# Side-chain edits in a minibinder against a deazaflavin-dependent oxidoreductase

Target, a nitroreductase family deazaflavin-dependent oxidoreductase from a Chloroflexota bacterium: MANSVAPTRAHDRRAPIARVFGPLARLFNPLAVRLAGSRYVPLWAIIRHRGRRSGRLYATPVAIAHTADALIVPLPFGADADWCRNVLAAGGCVVRWMGSEHQMIEPEIIEDSALPAFAAWERSALSALGIRRFLRVRFAPSSLPTL

Starting minibinder, 94 residues: DEKLVRAFLWFFMLLFQKYQNGNDDDDLDALFAALEAMEKVIESVPGFNEEKFVKALKKLVGDDVDAKKFFKSFKKALKALKKYKKEEEEEEEE

Folding the sequences together gives this model.
């Protein structure tokens, strides 16, 4: 039971907040599932990725910005998130965005060079949240090479 | 306004990614910062009308999601975090 002592302070501080955020998270999940990747919310996408060990397919909703040839995905917890590591290991992913499925290639972790893709208010939000790293994925050419 | 609703949803997605994937202390501070930033954005909108905002949110999310309850729960979260931060400041001052 010694390993439960460190969370005791966090547990006490989080108990009132968990009572409020649990219900909020449950209300948000169906909203995210319904809207992510749809034409109605162009600032969200669904990343489909394959587990590095399990081989299973997963779908992860994310906030995004876009450029002419890429989607830019903020990384609130850096590149260590499982979905991000899966995309990097696979060298790409399929993304649902604006109601369509897109093959994405050349995943790359970028930092300040991502900022021009975001509006000023988005950059302020990213700064407030301490988000400095981004995943860029490029759209595959509209006609894939077949050979 | 649909632009304001879309901005709110974008910010909220980042908030939940932070909440779901962080550690206890870093998550709490980030959650405070995000909720305060969202509140400041909402307060900076001249003539903000909660009923119009909830109506626009409902239009985007559809009838399957209770937009009014969602926004009410968001306001409860803000109130709970402000109360928690005030209590923490009082303990530190003493």
């Amino acid at each position: 039971m010694a390993n439960s002592v460190a969370p005791t302070r966090a547990h006490d501080r989080r108990a009132p907040i968990a009572r409020v955020f649990g219900p909020l998270a449950r209300l948000f999940n169906p909203l995210a599932v319904r809207l992510a990747g749809s034409r109605y919310v162009p600032l969200w996408a669904i990343i489909r990725h394959r587990g590095r060990r399990s081989g299973r397919l997963y779908a992860t909703p994310v906030a995004i910005a876009h450029t002419a040839d890429a989607l830019i995905v903020p990384l609130p917890f850096g590149a260590d998130a499982d979905w991000c590591r899966n995309v990097l290991a696979a060298g790409g992913c399929v993304v649902r965005w604006m109601g369509s499925e897109h093959q994405m290639i050349e995943p790359e972790i970028i930092e300040d060079s991502a900022l021009p893709a975001f509006a000023a208010w988005e950059r302020s939000a990213l700064s407030a949240l301490g988000i400095r790293r981004f995943l860029r994925v490029r759209f595959a050419p509209s006609s894939l090479p077949t050979l | 306004d649909e632009k304001l609703v879309r901005a709110f949803l974008w910010f909220f997605m980042l908030l939940f990614q932070k909440y779901q994937n962080g550690n206890d202390d870093d998550d709490l501070d980030a959650l405070f910062a995000a909720l305060e930033a969202m509140e400041k954005v909402i307060e900076s909108v001249p003539g903000f009308n909660e009923e119009k905002f909830v109506k626009a949110l409902k239009k985007l999310v559809g009838d399957d999601v209770d937009a009014k309850k969602f926004f009410k729960s968001f306001k409860k979260a803000l109130k709970a975090l402000k109360k928690y931060k005030k209590e923490e400041e009082e303990e530190e001052e003493e």

The site was largely hydrophobic, combining helical target residues (including F21, L24, F28, L31, W121 and L129) with strand residues W44 and P61–A63. Target R13, R14 and R34 added positive charge. Binder helix 1 made most of the contacts, supported by helices 2–4. All structures and binding effects described here were computed, and would need to be confirmed by experiment.

Each step edited the template, meaning the best design up to that point. Edits always refer to the binder.

## 1. D24S + A77S

After D24S + A77S, the binder was predicted to bind about as before. Loop position 24 had no persistent target contact with either side chain. In helix 4, alanine 77 grazed target V20, F21 and L24, and serine grazed only V20 and L24. Neither edit was kept.

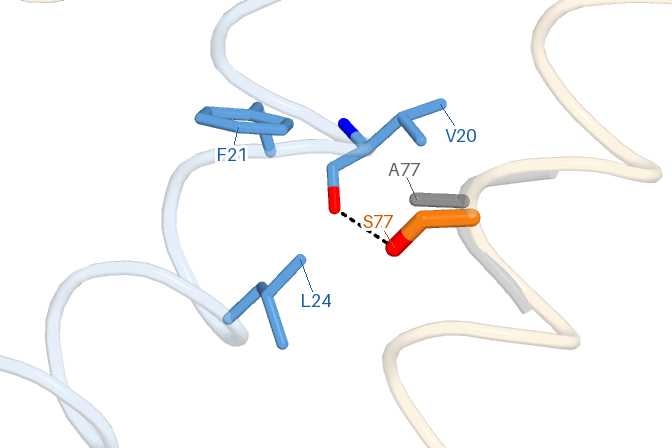
A77S near target V20, F21 and L24, with the old side chain gray, the new one orange and target residues blue. In every panel, a dashed line is a polar contact in that particular model; the text counts only contacts that most of the models share.

## 2. D25E + L81I

Grafting D25E + L81I onto the template left its predicted grip essentially unchanged. In helix 2, the longer glutamate gave up aspartate's salt bridge to target R13 and only brushed R14. Position 81 in helix 4 moved from target F21 to I17, while binder L15 picked up F21. Gains and losses may have balanced, and the template stayed.

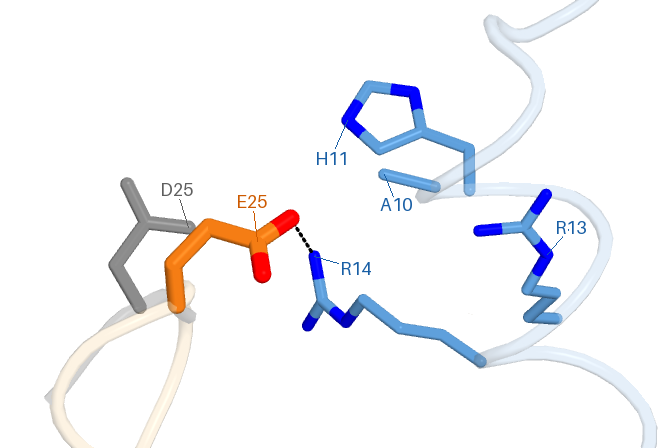
D25E beside target A10, H11, R13 and R14.

## 3. R6Q

The R6Q variant was expected to bind more avidly than the template. Glutamine preserved this helix 1 position's hydrogen bond to the target Y40 backbone, so that bond evidently needed no positive charge. Binder L9 also gained contact with target V41, and binder D29 formed a salt bridge with target R13. The smaller, neutral side chain may have let the helix seat better. R6Q was carried forward.

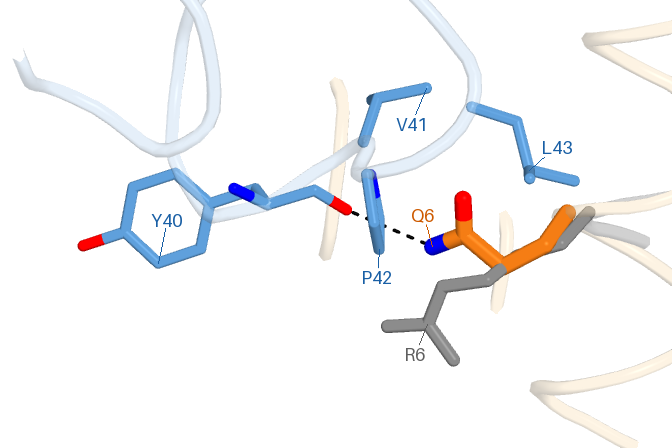
R6Q beside target Y40, V41, P42 and L43.

## 4. G22A

With G22A, the modelled binding became tighter. Both residues hydrogen-bonded to target R14 through their backbone, so the contacts did not explain the gain. Alanine may have steadied the loop after helix 1 by restricting its flexibility. The edit joined the template.

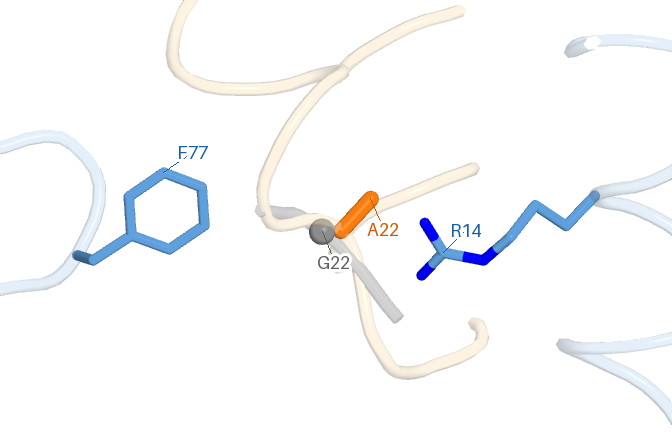
G22A with target R14 and F77.

## 5. Q6Y

Introducing Q6Y greatly loosened the computed grip. The hydrogen bond to the target Y40 backbone survived, but binder L9 lost target V41 and binder K18 lost both its hydrogen bond and its packing with target L129. New contacts from binder L15 and L28 did not compensate. A rigid ring may have displaced helix 1 where flexible arginine and glutamine fitted. Q6 remained.

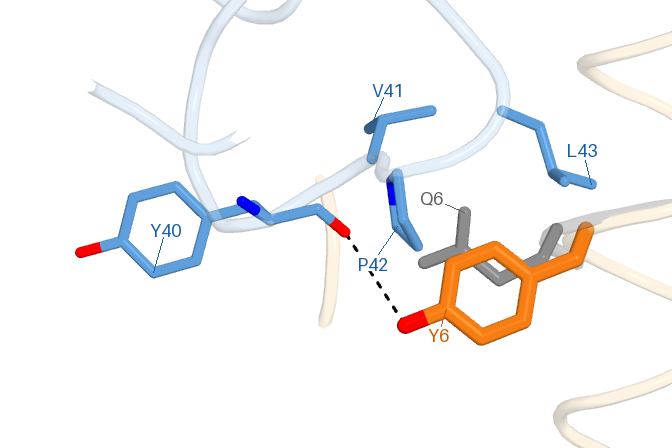
Q6Y beside target Y40, V41, P42 and L43.

## 6. W10K + F70V

The W10K + F70V variant was predicted to bind far less avidly, and could not be placed reliably on the target. In helix 1, W10 had filled a pocket of target L43, A63, F118, W121, E122 and L126 and hydrogen-bonded to the I64 backbone. In helix 4, F70 had covered target L24, L27 and F28. Charging the first site and shrinking the second probably removed important hydrophobic anchoring, although their shares could not be separated. Both edits were discarded.

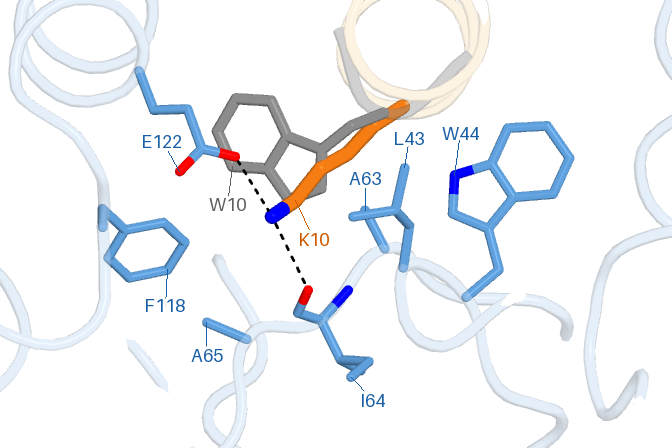
W10K among target L43, W44, A63, I64, A65, F118 and E122.

## 7. N21I + A22Y

After N21I + A22Y, predicted binding weakened. Isoleucine, at the end of helix 1, still lay against target F77, but tyrosine lost the backbone hydrogen bond to target R14. Binder K18 and Y19 also lost packing with target L129 and A18, respectively. This turn may accommodate bulky residues poorly, and the pair was dropped.

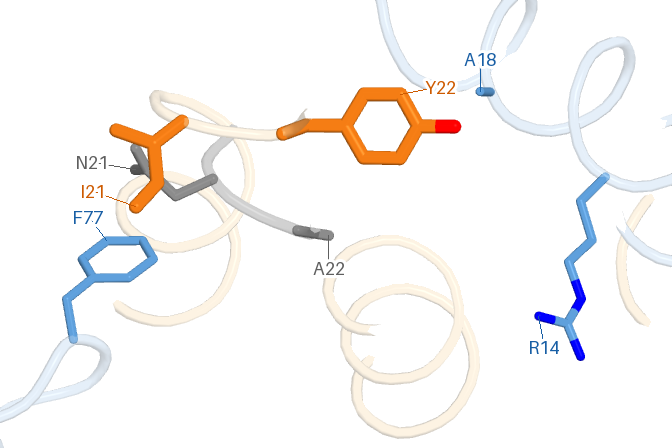
A22Y and N21I with target R14, A18 and F77.

## 8. F12L + A77S

Adding F12L + A77S improved the modelled grip. In helix 1, leucine retained only target F28, while binder F16 took over the vacated F21 and L24. S77 now rested against target V20 and hydrogen-bonded to its backbone, a bond absent in step 1. The smaller residue 12 may have allowed this repacking, but neither edit was tested alone. Both were retained.

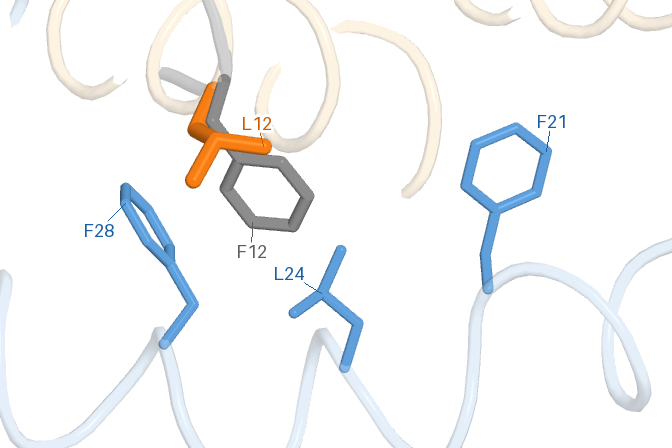
F12L against target F21, L24 and F28.

## 9. F16M + F32Y

The F16M + F32Y variant was expected to bind about as well as the template. Methionine reproduced the helix 1 phenylalanine's contacts with target F21, L24, A25 and F28, suggesting that hydrophobic coverage mattered more there than aromaticity. In helix 2, tyrosine kept target I17 but lost V20 and F21. The template was unchanged.

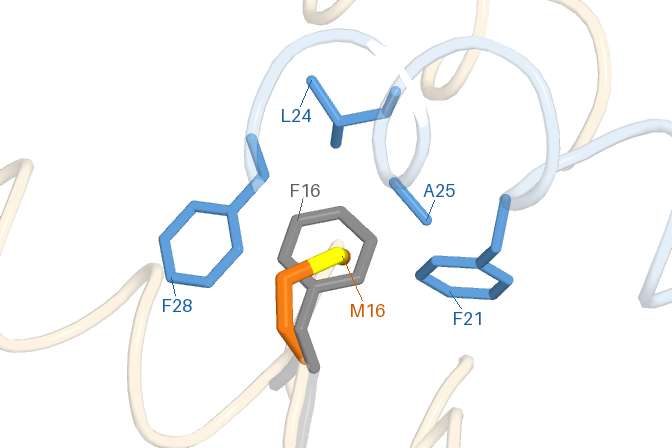
F16M against target F21, L24, A25 and F28.

## 10. D27L

With D27L, the binder was predicted to bind more loosely. This helix 2 aspartate had only skimmed target F77, and leucine found no lasting partner. Binder D25 and D29 both lost their salt bridges to target R13, and binder A30 lost target L129. The cost therefore seemed indirect, perhaps from a shift of helix 2. D27 was kept.

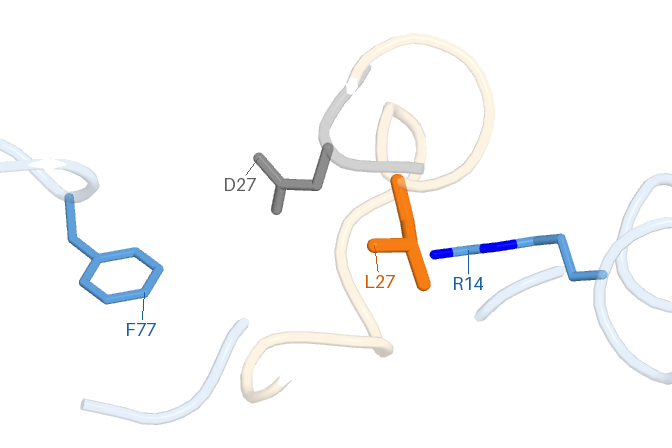
D27L with target R14 and F77.

## 11. N21G + V65Y

Grafting N21G + V65Y onto the template strengthened its computed grip. In the loop before helix 4, tyrosine maintained valine's contact with target L31 and added a hydrogen bond to the target L27 backbone. Glycine relinquished most contact with target F77, while binder E88 formed a salt bridge with target R13. Tyrosine's combination of ring and hydroxyl plausibly helped, though it was not isolated. Both edits were adopted.

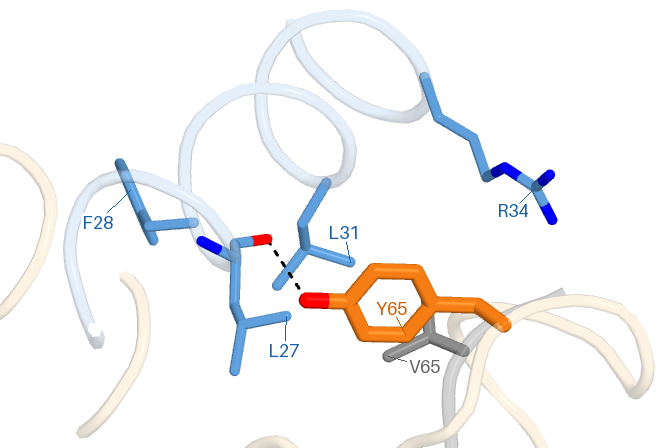
V65Y near target L27, F28, L31 and R34.

## 12. M13Q + F32V

The M13Q + F32V variant was predicted to bind less avidly. Glutamine occupied methionine's helix 1 site among target F28, W44 and P61–A63, even adding hydrogen bonds to W44 and the P61 backbone. However, binder L9 lost its own bond to target W44, and valine 32 no longer reached target I17 or F21. The new bonds may not have repaid the burial of an amide and the lost aromatic packing. Neither edit was retained.

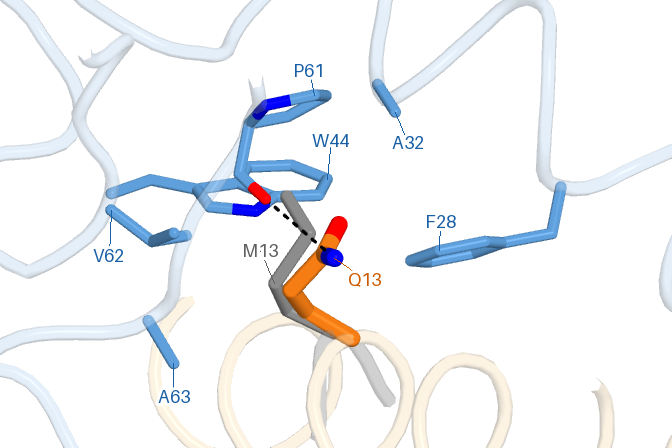
M13Q among target F28, A32, W44, P61, V62 and A63.

## 13. A7K + S73Q

After A7K + S73Q, modelled binding was much the same. Lysine preserved the helix 1 contact with target W121, and glutamine in helix 4 turned glancing contacts with target P23, L24 and L27 into packing. Losses between binder F16 and target F21, and binder L60 and target Y40, may have offset this. The template stood.

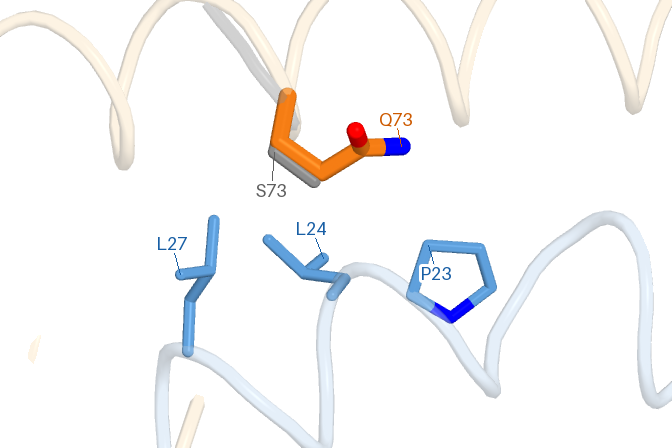
S73Q against target P23, L24 and L27.

## 14. A7G + L12K

Introducing A7G + L12K sharply loosened the predicted grip. Glycine nearly abandoned target W121, and lysine placed a charged side chain against hydrophobic target L24 and F28. Binder L15 and F16 both lost target F21, and binder L14 lost target I131. Glycine's weak helix propensity and the cost of burying a charge could each have contributed. The pair was rejected.

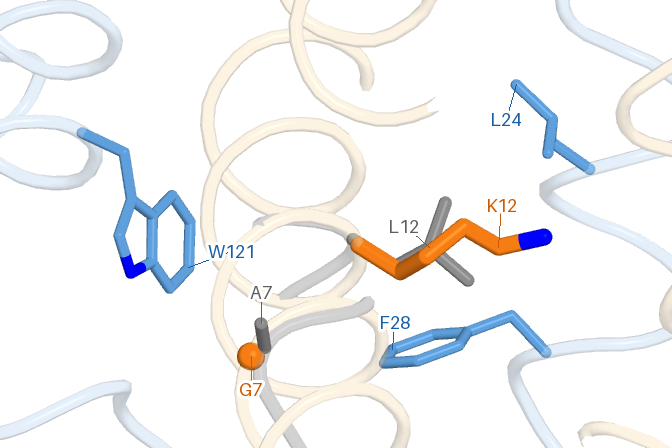
L12K and A7G with target L24, F28 and W121.

## 15. V61A + L81A + E91L

The V61A + L81A + E91L variant was expected to bind more avidly than the template. In helix 3, alanine 61 surrendered packing with target L31 and L35 but kept its backbone hydrogen bond to R34. In helix 4, position 81 still only grazed target V20, and position 91 remained out of contact. Binder Q17 gained packing with target V62 and a hydrogen bond to the A63 backbone, and binder N23 reached target R14, although some other contacts lapsed. Smaller side chains may have let the binder resettle, but no edit could be credited individually. All three were carried forward.

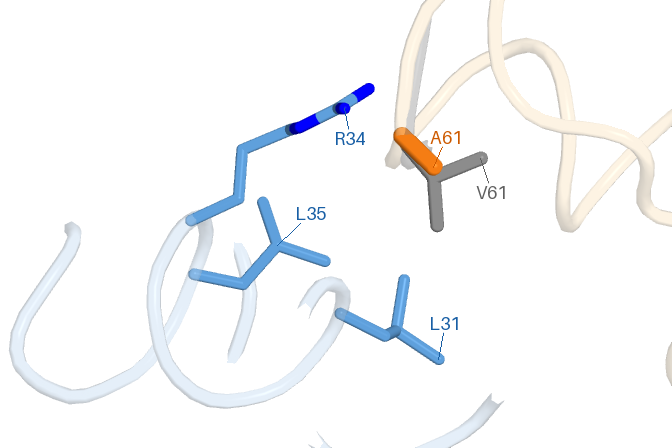
V61A near target L31, R34 and L35.

## 16. D24E

With D24E, computed binding weakened. The loop aspartate had lain lightly against target R9, H11, R13 and I17, whereas glutamate held no stable contact, and binder N23 lost target R14. Charge was conserved and serine had been tolerated in step 1, so the extra length may have disturbed the loop. D24 remained.

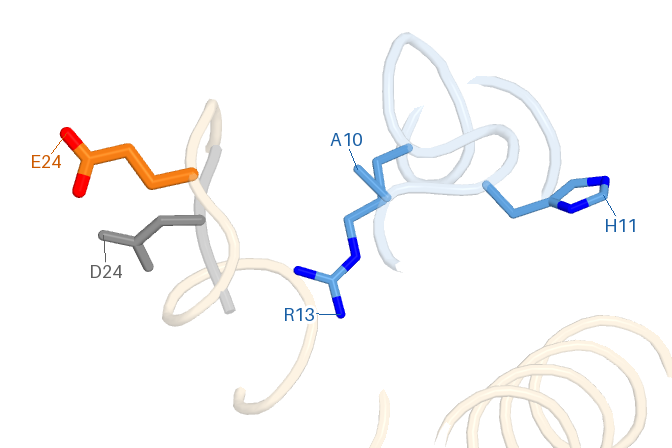
D24E near target A10, H11 and R13.

## Final design and the target's preferences

The best design overall came from step 15 and combined R6Q + F12L + N21G + G22A + V61A + V65Y + A77S + L81A + E91L. It had a confidently modelled interface and was predicted to bind far better than the start.

Final sequence: DEKLVQAFLWFLMLLFQKYQGANDDDDLDALFAALEAMEKVIESVPGFNEEKFVKALKKLAGDDYDAKKFFKSFKKSLKAAKKYKKEEEELEEE

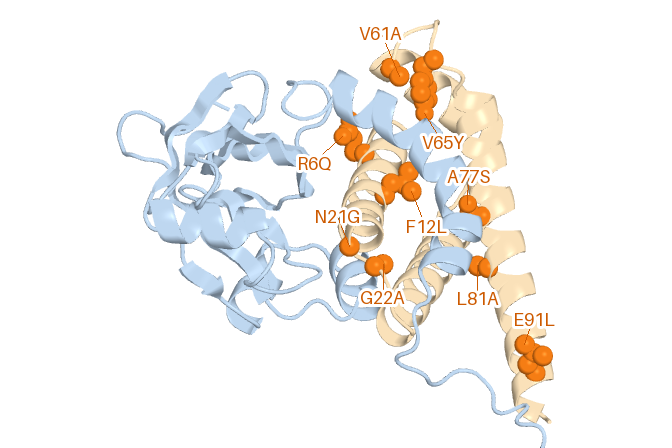
The final complex, with the target pale blue, the binder pale orange and side chains differing from the start as orange spheres.

The predictions favored a hydrophobic face on binder helix 1, with W10 in the pocket by target F118 and W121, M13 against target W44 and P61–A63, and L12 and a large nonpolar residue 16 over target F28. Binder F32 and F70 extended this coverage across target V20, F21, L24 and L27. Much of this evidence came from paired edits.

Around that core, the favored design reached the target backbone through binder Q6, Q17, K18, Y65 and S77, and paired binder D25 and E88 with target R13 and binder D64 with target R34. Small residues at binder positions 21 and 22, and aspartates at 24 and 27, suited the neighboring loop and helix. The predictions argued against tyrosine at 6, glutamate at 24 and leucine at 27, and against combinations that put charged or polar residues into the core, shrank its aromatic side chains or crowded the turn after helix 1.